Mutations in a nanobody designed against the toxin RelG

Target, RelG from Actinomycetes: MSELPWKVELTPGARRDLGRLPENVAWAAMTFVTERLPVNPYRIGKPLNDPYAHLRSARMGHYRVLYRIDEDRGAVYVVAIRPRSDVYGIH

Starting nanobody: QVQLQESGGGLVQAGGSLRLSCAVSGSISGIRIVGWYRQAPGKQREFVASISYLDLTIYRDSVKGRFTISRDNAKNTVYLQMNSLKPEDTAVYYCNARKRVSRNSADATDYWGQGTQVTVSS

Here is the predicted structure of the unmutated complex.
Amino acid sequence: MSELPWKVELTPGARRDLGRLPENVAWAAMTFVTERLPVNPYRIGKPLNDPYAHLRSARMGHYRVLYRIDEDRGAVYVVAIRPRSDVYGIH
Amino acid sequence: QVQLQESGGGLVQAGGSLRLSCAVSGSISGIRIVGWYRQAPGKQREFVASISYLDLTIYRDSVKGRFTISRDNAKNTVYLQMNSLKPEDTAVYYCNARKRVSRNSADATDYWGQGTQVTVSS
């Protein structure tokens, strides 16, 4: 049986978010997205509440990584990388 | 198992440009991040720039806007274009590749090149 990791893709917004991060945080985010997230996206984060339950959030230090899982494609789509204190949130 | 060969170093005047190359060969399946580090005499090795298989790029703050990392997958080569060079950029530049231990592991092994000297005169 093949044990391929999940395919990872980033929206243009998530790529912009990563580019705005301080150096040490940007490194952590890149390694999280490329090395940790695709191994087990169901365990590394939790679903958001309705109406955003299609999105998941994973904690990365003082930041969160927002993503969705597409089982049909075997892919994880990263949609945002934001400070956990960013309170406007996704409602 | 993974070999990294740096090239493109040399002596250049301040304000000048150099392009470093890192040719990657061997068992390259599973390499997800390739990066550049540098070490000046008497200093610790420091991060410069990296690029992932998703083309995500990260730069040390002091080189943003001056250095650009890129890759050519057909040649299995990663480049560091260094513009507006300053004397403080003088160092041995090392290529690093991070390769997954296995398909279902976040663990990784680092491979290092031998380094290429960059010297920036004032």

The site centres on a helical face of RelG carrying Glu23, Ala26, Trp27, Met30, Thr31, Thr34 and Glu35. Beside it lie the target's Val8, Leu10, Arg15 and Leu18, and its N-terminal Glu3 and Leu4. The starting nanobody meets this surface with all three CDR loops and part of its framework. Residues are numbered sequentially along each chain, without an antibody numbering scheme.

All structures and binding outcomes here are computed predictions, not measurements. Each trial mutates the parent, the best nanobody so far, and is compared with it.

Trial 1 makes Ile33Leu/Leu56Phe/Asn104Gly. Ile33 in CDR1 lies against target Trp27, Met30 and Thr31, Leu56 in CDR2 against target Leu10, Arg15 and Met30, and Asn104 in CDR3 against target Glu3. With these mutations in place, predicted engagement is far worse than the parent's. No reliable pose emerges. The bulky ring may crowd the space leucine fills, though either other change could contribute.

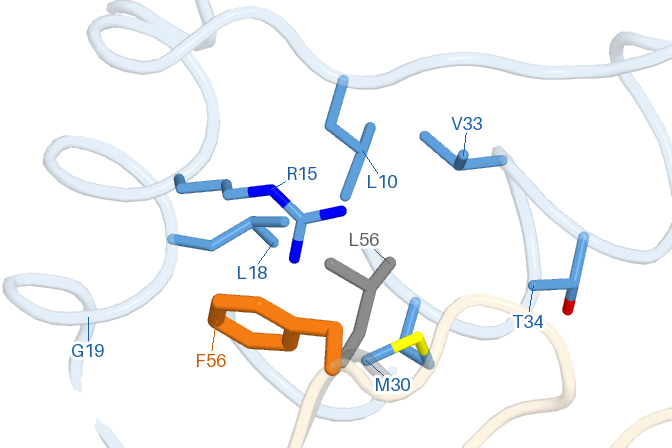
Leu56Phe near target Leu10, Arg15 and Met30, with the old side chain gray, the new one orange and target residues blue. Only one of the repeated predictions is pictured each time, with dashes for its possible hydrogen bonds; the description keeps to bonds found in a majority of the models.

Trial 2 makes Arg32Leu/Arg98Glu. Arg32 in CDR1 only grazes target Thr34 and Glu35, while Arg98 in CDR3 forms a salt bridge with that glutamate. When the pair is modeled, the complex is greatly destabilized. Its geometry is uncertain, but removing positive charge and adding a carboxylate near target Glu35 plausibly turns attraction into repulsion.

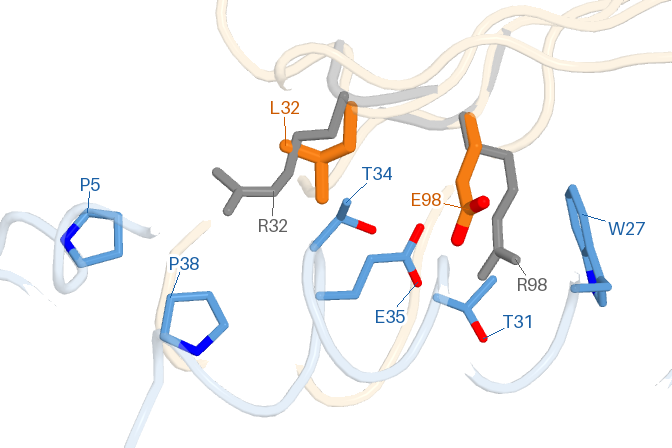
Arg32Leu/Arg98Glu, laid onto the parent's pose, near target Trp27, Thr34 and Glu35.

Trial 3 makes Leu54Ala/Arg98Met. Leu54 in CDR2 rests on target Val8 and has a backbone hydrogen bond to target Arg15, and Arg98 pairs with target Glu35. This combination tends to worsen predicted binding severely. The nanobody cannot be placed with confidence. Alanine probably leaves nonpolar surface uncovered, and methionine keeps much of arginine's length without its charge.

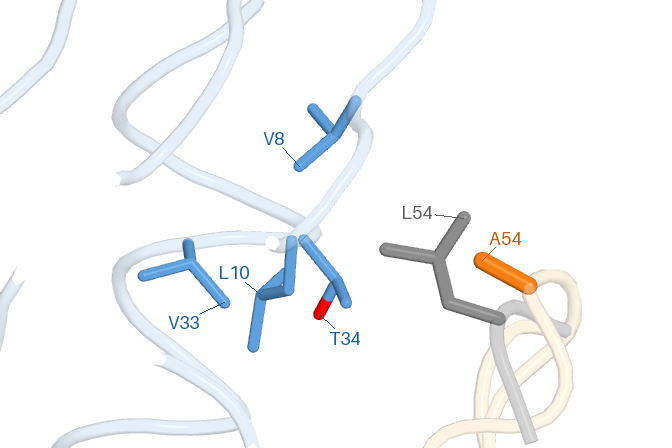
Leu54Ala near target Val8, Leu10, Val33 and Thr34.

Trial 4 makes Ile33Lys/Ala106Met. Ile33 covers target Trp27, Met30 and Thr31, and Ala106 in CDR3 skims target Glu35, Arg36 and Val39. Applied to the parent, these mutations yield a looser predicted binder. There is no dependable pose to inspect, but a charged amine on a largely nonpolar patch is a likely cost.

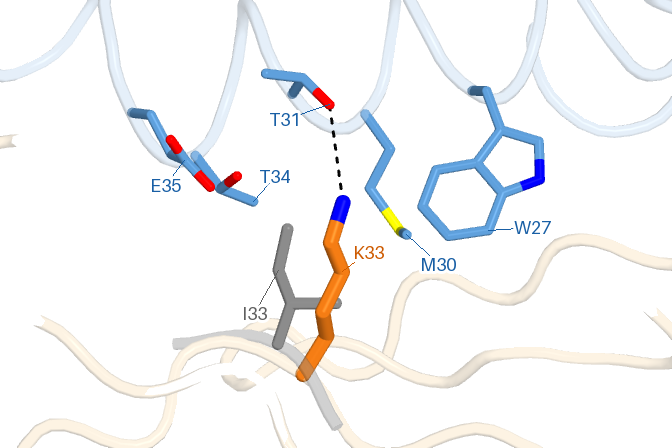
Ile33Lys near target Trp27, Met30 and Thr31.

Trial 5 makes Tyr53Phe/Leu56Asp/Tyr59Ala, all in CDR2. Tyr53 leans on target Thr34, Leu56 contacts target Leu10, Arg15 and Met30, and Tyr59 hardly reaches target Glu23. With these in place, the target is predicted to be engaged much less well. The pose is unresolved. Although target Arg15 is close, aspartate probably pays heavily for shedding water among the nonpolar neighbours.

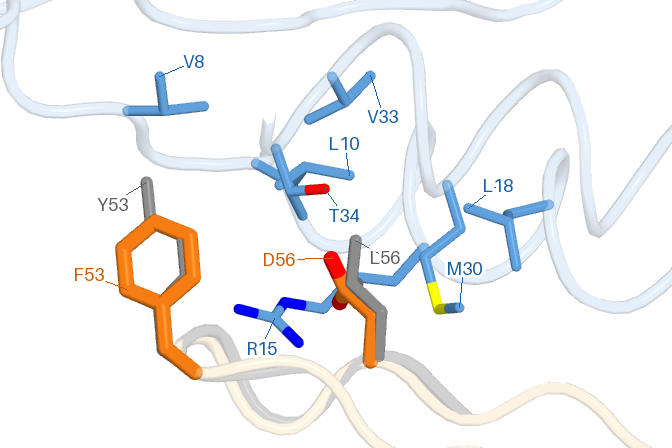
Tyr53Phe/Leu56Asp, laid onto the parent's pose, near target Leu10, Arg15, Met30 and Thr34.

Trial 6 makes Arg32Leu/Arg98Gln/Ser105Ala. Arg98 bridges to target Glu35, while Arg32 brushes target Thr34 and Glu35, and Ser105 brushes target Val39. When the set is modeled, the complex is strongly destabilized, with no trustworthy pose. Glutamine can hydrogen bond but is neutral, so the loss of positive charge near this acidic spot may again matter.

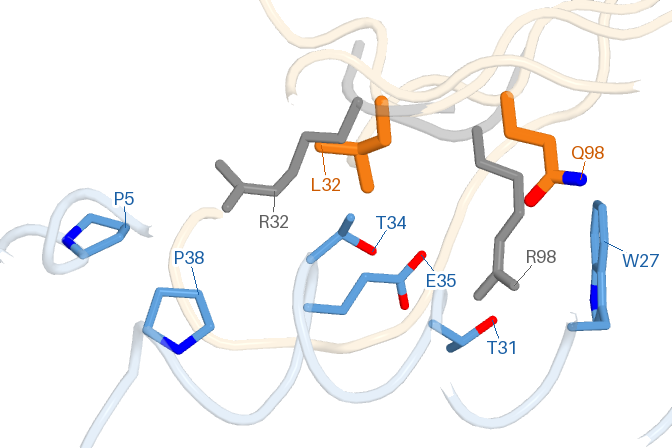
Arg32Leu/Arg98Gln near target Trp27, Thr34 and Glu35.

Trial 7 makes Ser52Asn/Arg103Pro/Ala106Pro. Ser52 in CDR2 contacts target Met30, Arg103 in CDR3 lies along target Glu3 and Leu4, and Ala106 skims target Glu35, Arg36 and Val39. Together they improve predicted binding greatly, and the variant becomes the parent. Asn52 keeps the contact with target Met30, but neither proline touches the target steadily. Binder Arg60 leaves target Glu23, and even the salt bridge from binder Arg98 disappears. The contacts do not explain the gain; one possibility is that the prolines stiffen CDR3 in a useful shape.

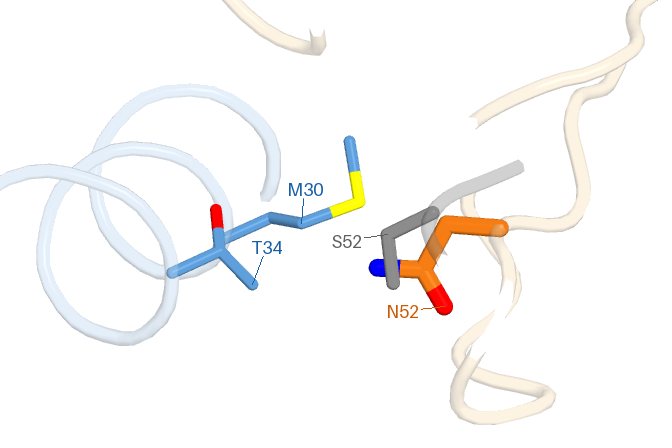
Ser52Asn near target Met30 and Thr34.

Trial 8 makes Tyr53Met/Leu54Ile. Tyr53 contacts target Thr34, and Leu54 has its contact with target Val8 and its backbone bond to target Arg15. The pair yields a looser predicted binder than the parent. Met53 makes no lasting contact, and Ile54 trades leucine's partners for target Thr34. Binder Leu56 gains target Leu18, but binder Asp61 loses its backbone bond to target Glu23. The altered side-chain shapes seem to seat CDR2 less well.

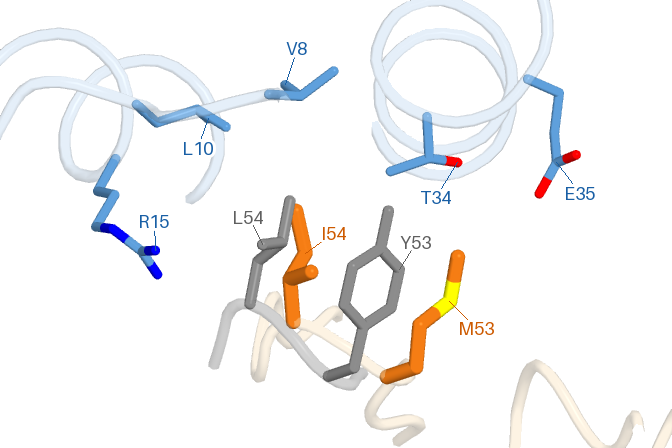
Tyr53Met/Leu54Ile near target Val8, Arg15 and Thr34.

Trial 9 makes Leu54Ala/Val101Thr. Leu54 engages target Val8 and Arg15, whereas Val101 in CDR3 has no persistent partner. With both in place, predicted engagement is far poorer. Ala54 only grazes target Arg15 and Thr34, Thr101 stays clear, and binder Leu56 loses target Arg15. Binder Asn52 gains a hydrogen bond to target Thr34, and binder Leu56 and Ile58 reach target Leu18, without compensating. Lost packing at position 54 is the likelier cause.

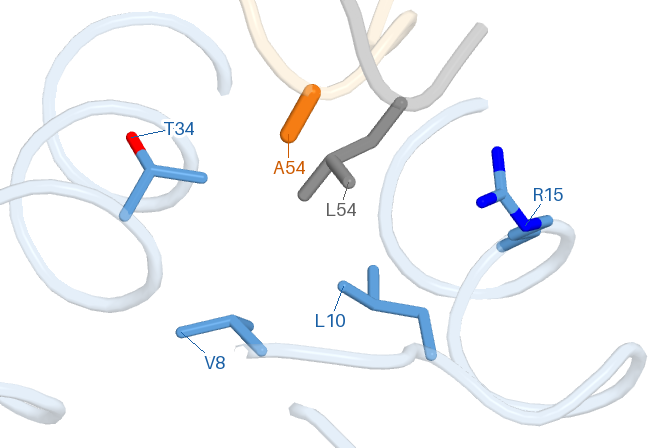
Leu54Ala near target Val8, Leu10, Arg15 and Thr34.

Trial 10 makes Asp55Glu/Ile58Leu/Tyr59Val in CDR2. Ile58 sits on target Ala26, Trp27 and Met30, while Asp55 and Tyr59 lightly touch target Arg15 and Glu23, respectively. When these are modeled, the complex is greatly destabilized. Glu55 and Leu58 keep the same partners, and Val59 loses contact. Binder Arg60 regains target Glu23, but binder Leu54 loses its backbone bond to target Arg15. These modest changes explain little, though a distorted loop is possible.

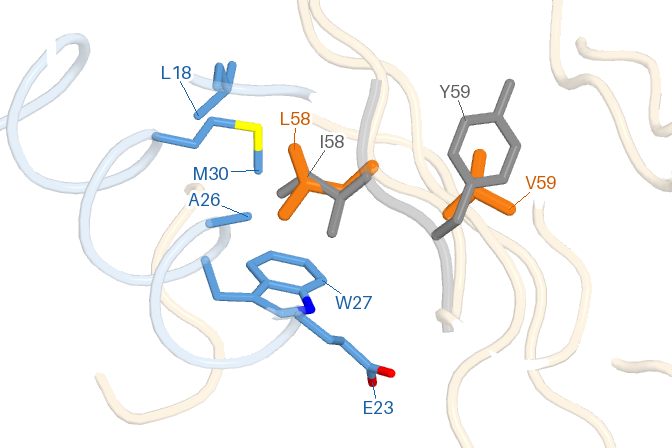
Ile58Leu/Tyr59Val near target Glu23, Ala26, Trp27 and Met30.

Trial 11 makes Ser50Asp/Thr57Ser in CDR2. Ser50 lies against target Trp27, and Thr57 is at the edge of contact with target Leu18. The combination tends to worsen predicted binding sharply. No convincing pose is found. A carboxylate pressed against the tryptophan would be poorly solvated, which may account for the result.

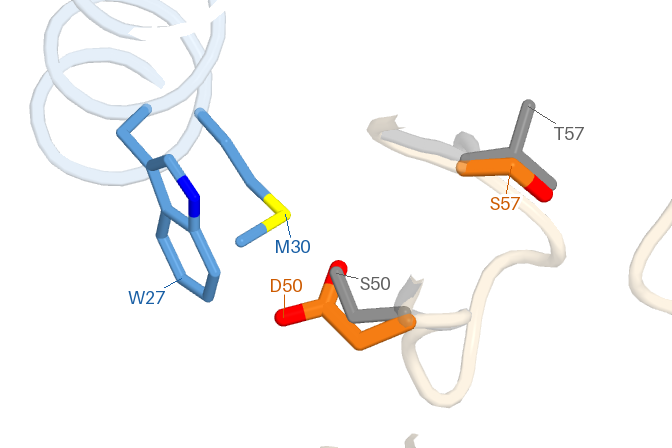
Ser50Asp/Thr57Ser, laid onto the parent's pose, near target Trp27 and Met30.

Trial 12 makes Arg32Thr/Asn52Ser, the latter restoring the starting residue. Arg32 grazes target Glu35, and Asn52 contacts target Met30. The pair yields a tighter predicted binder, which becomes the parent and retains both prolines. The pose shifts: Thr32 lies against target Glu35 and hydrogen bonds to it, and Ser52 touches target Met30 and Thr34. Binder Ile33, Arg60 and Arg98 gain target Thr31, Glu23 and Trp27, respectively. Binder Ser50 leaves target Trp27, and binder Asp61 and Lys64 lose bonds to the target backbone. Short hydroxyl-bearing side chains may let the loops settle closer to the helix.

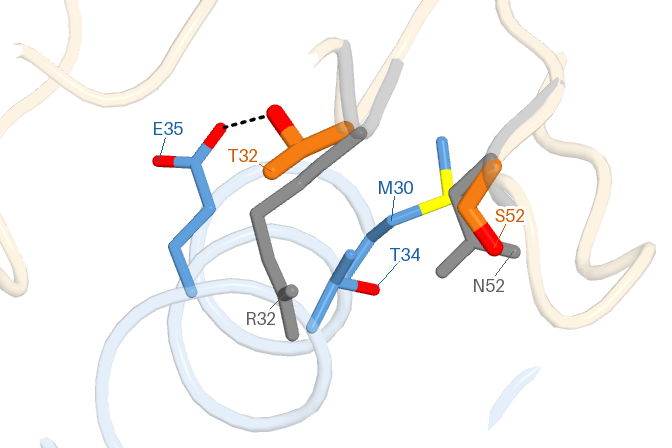
Arg32Thr/Asn52Ser near target Met30, Thr34 and Glu35, with the old binder laid onto the new pose.

Trial 13 makes Leu54Ile/Arg100Ala. Leu54 rests on target Val8. Arg100 in CDR3 lies along target Glu35 and hydrogen bonds to the backbone of target Thr34 and Glu35. With these mutations in place, predicted engagement is much worse. Ile54 keeps target Val8 and adds Thr34, and binder Ile58 gains target Leu18. Ala100, however, has no steady contact, and binder Pro106 loses target Arg36 and Val39. The arginine probably anchors CDR3.

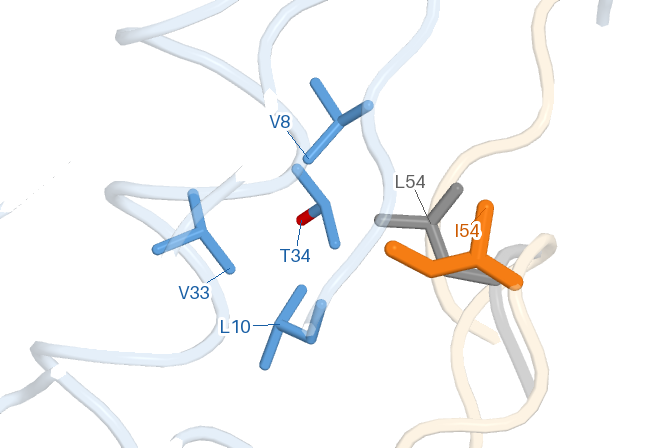
Leu54Ile near target Val8, Leu10, Val33 and Thr34.

Trial 14 makes Thr32Lys/Ile33Asn. Thr32 hydrogen bonds to target Glu35, and Ile33 spans target Trp27, Met30, Thr31 and Thr34. When the pair is modeled, the complex is destabilized. The pose shifts, Lys32 finds no stable partner despite its charge, and Asn33 merely brushes target Trp27. Binder Ser52 and Tyr53 lose target Thr34, and binder Arg60 loses target Glu23, while binder Ser50, Leu56 and Lys64 pick up contacts. CDR1 seems to need a short hydrogen-bonding residue beside a nonpolar one.

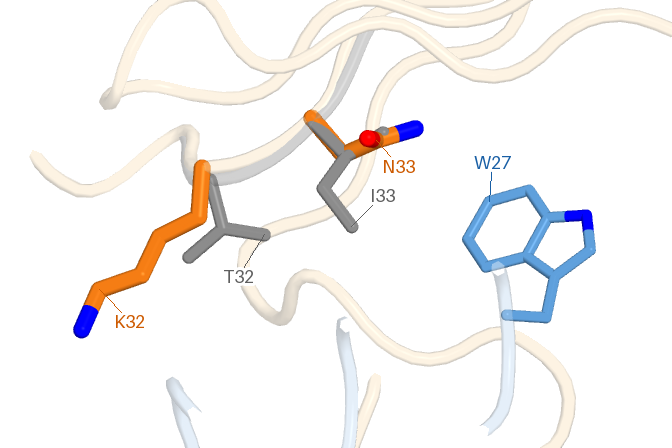
Thr32Lys/Ile33Asn near target Trp27, with the old binder laid onto the new pose.

Trial 15 makes Arg98Asn/Arg100Gly. In this parent, Arg98 contacts target Trp27 and forms a salt bridge with target Glu35, and Arg100 bonds to the backbone of target Thr34 and Glu35. These mutations tend to weaken predicted binding drastically, leaving the pose undetermined. Neither replacement has arginine's reach or charge, so CDR3 probably loses its hold.

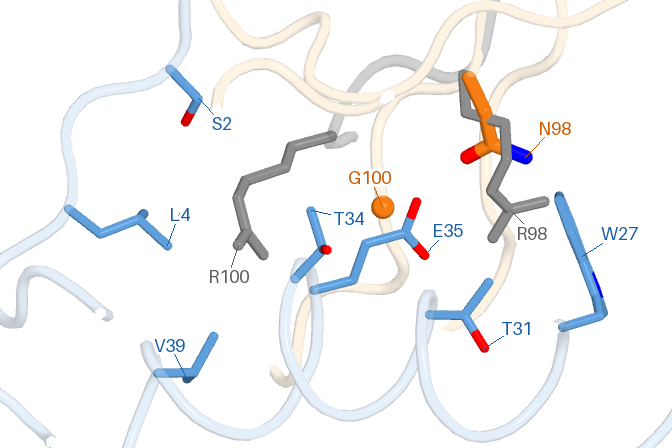
Arg98Asn/Arg100Gly, laid onto the parent's pose, near target Trp27, Thr34 and Glu35.

Trial 16 makes Leu56Val/Arg100Glu. Leu56 contacts target Leu10 and Leu18, and Arg100 engages target Thr34 and Glu35. The pair yields a far looser predicted binder, without a reliable pose. Valine may be too short for its pocket, while glutamate cannot donate arginine's hydrogen bonds and would face a like charge.

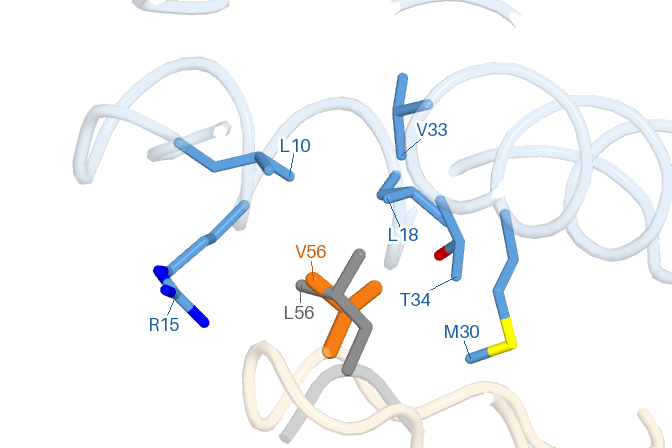
Leu56Val near target Leu10, Arg15, Leu18 and Met30.

Trial 17 makes Ser52Glu/Ile58Thr. Ser52 touches target Met30 and Thr34, and Ile58 covers target Ala26, Trp27 and Met30. With both in place, the target is predicted to be engaged far less well. The arrangement is uncertain, but a charge and a hydroxyl flanking target Met30 probably suit its nonpolar surroundings poorly.

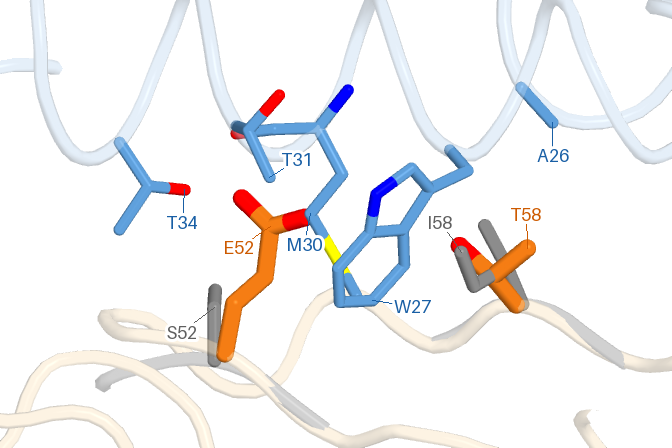
Ser52Glu/Ile58Thr, laid onto the parent's pose, near target Ala26, Trp27, Met30 and Thr34.

Trial 18 makes Ile58Val/Ala108Val. Ile58 sits on target Ala26, Trp27 and Met30, and Ala108 in CDR3 scarcely reaches target Glu35. When the pair is modeled, the complex is stabilized, and both mutations are kept. Val58 retains isoleucine's partners, and Val108 now lies against target Glu35. Binder Ser52 gains a hydrogen bond to target Thr34, binder Leu54 gains contact with that residue, and binder Leu56 reaches target Met30. A smaller, still nonpolar, beta-branched residue may let CDR2 sit closer while Val108 fills a gap, but the two effects cannot be separated.

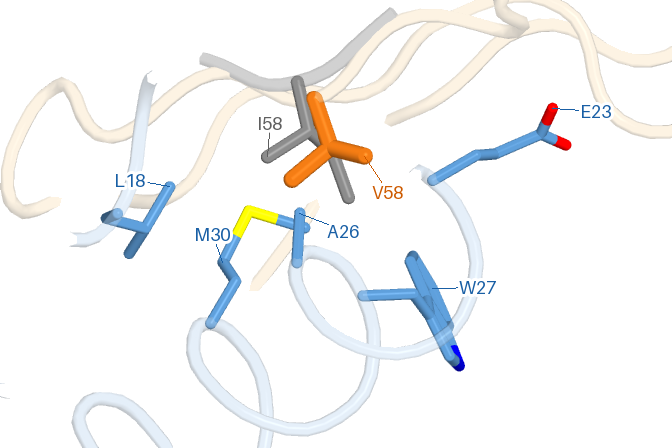
Ile58Val near target Ala26, Trp27 and Met30.

The best design overall is this variant, which differs from the start by Arg32Thr/Ile58Val/Arg103Pro/Ala106Pro/Ala108Val. Its predicted binding is far better than that of the starting nanobody, and its interface is modeled with confidence.

Final nanobody: QVQLQESGGGLVQAGGSLRLSCAVSGSISGITIVGWYRQAPGKQREFVASISYLDLTVYRDSVKGRFTISRDNAKNTVYLQMNSLKPEDTAVYYCNARKRVSPNSPDVTDYWGQGTQVTVSS

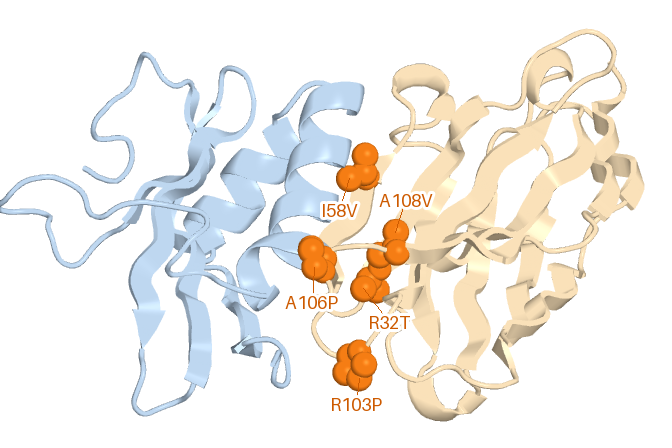
The final complex, with the target pale blue, the binder pale orange and side chains that differ from the start as orange spheres.

Because every trial combines mutations, preferences at single positions remain inferences. The predictions favor well-fitted aliphatic side chains over the target's nonpolar face: binder Ile33 and Val58 around target Trp27 and Met30, binder Leu54 on target Val8, and binder Leu56 among target Leu10, Arg15, Leu18, Met30 and Val33. Binder Phe47 adds contact with target Trp27. Around target Thr34 and Glu35, they favor small hydrogen-bonding residues at binder positions 32 and 52, tyrosine at 53, valine at 108, and arginines at 98 and 100 for a salt bridge and bonds to the target backbone. Prolines at binder positions 103 and 106 accompany the largest gain, and Pro106 ends up against target Arg36 and Val39.

The predictions disfavor charged or polar replacements at binder positions 33, 56 and 58, acids at 50 and 52, changes to the size or branching of the leucines at 54 and 56, and the loss of arginine at 98 or 100.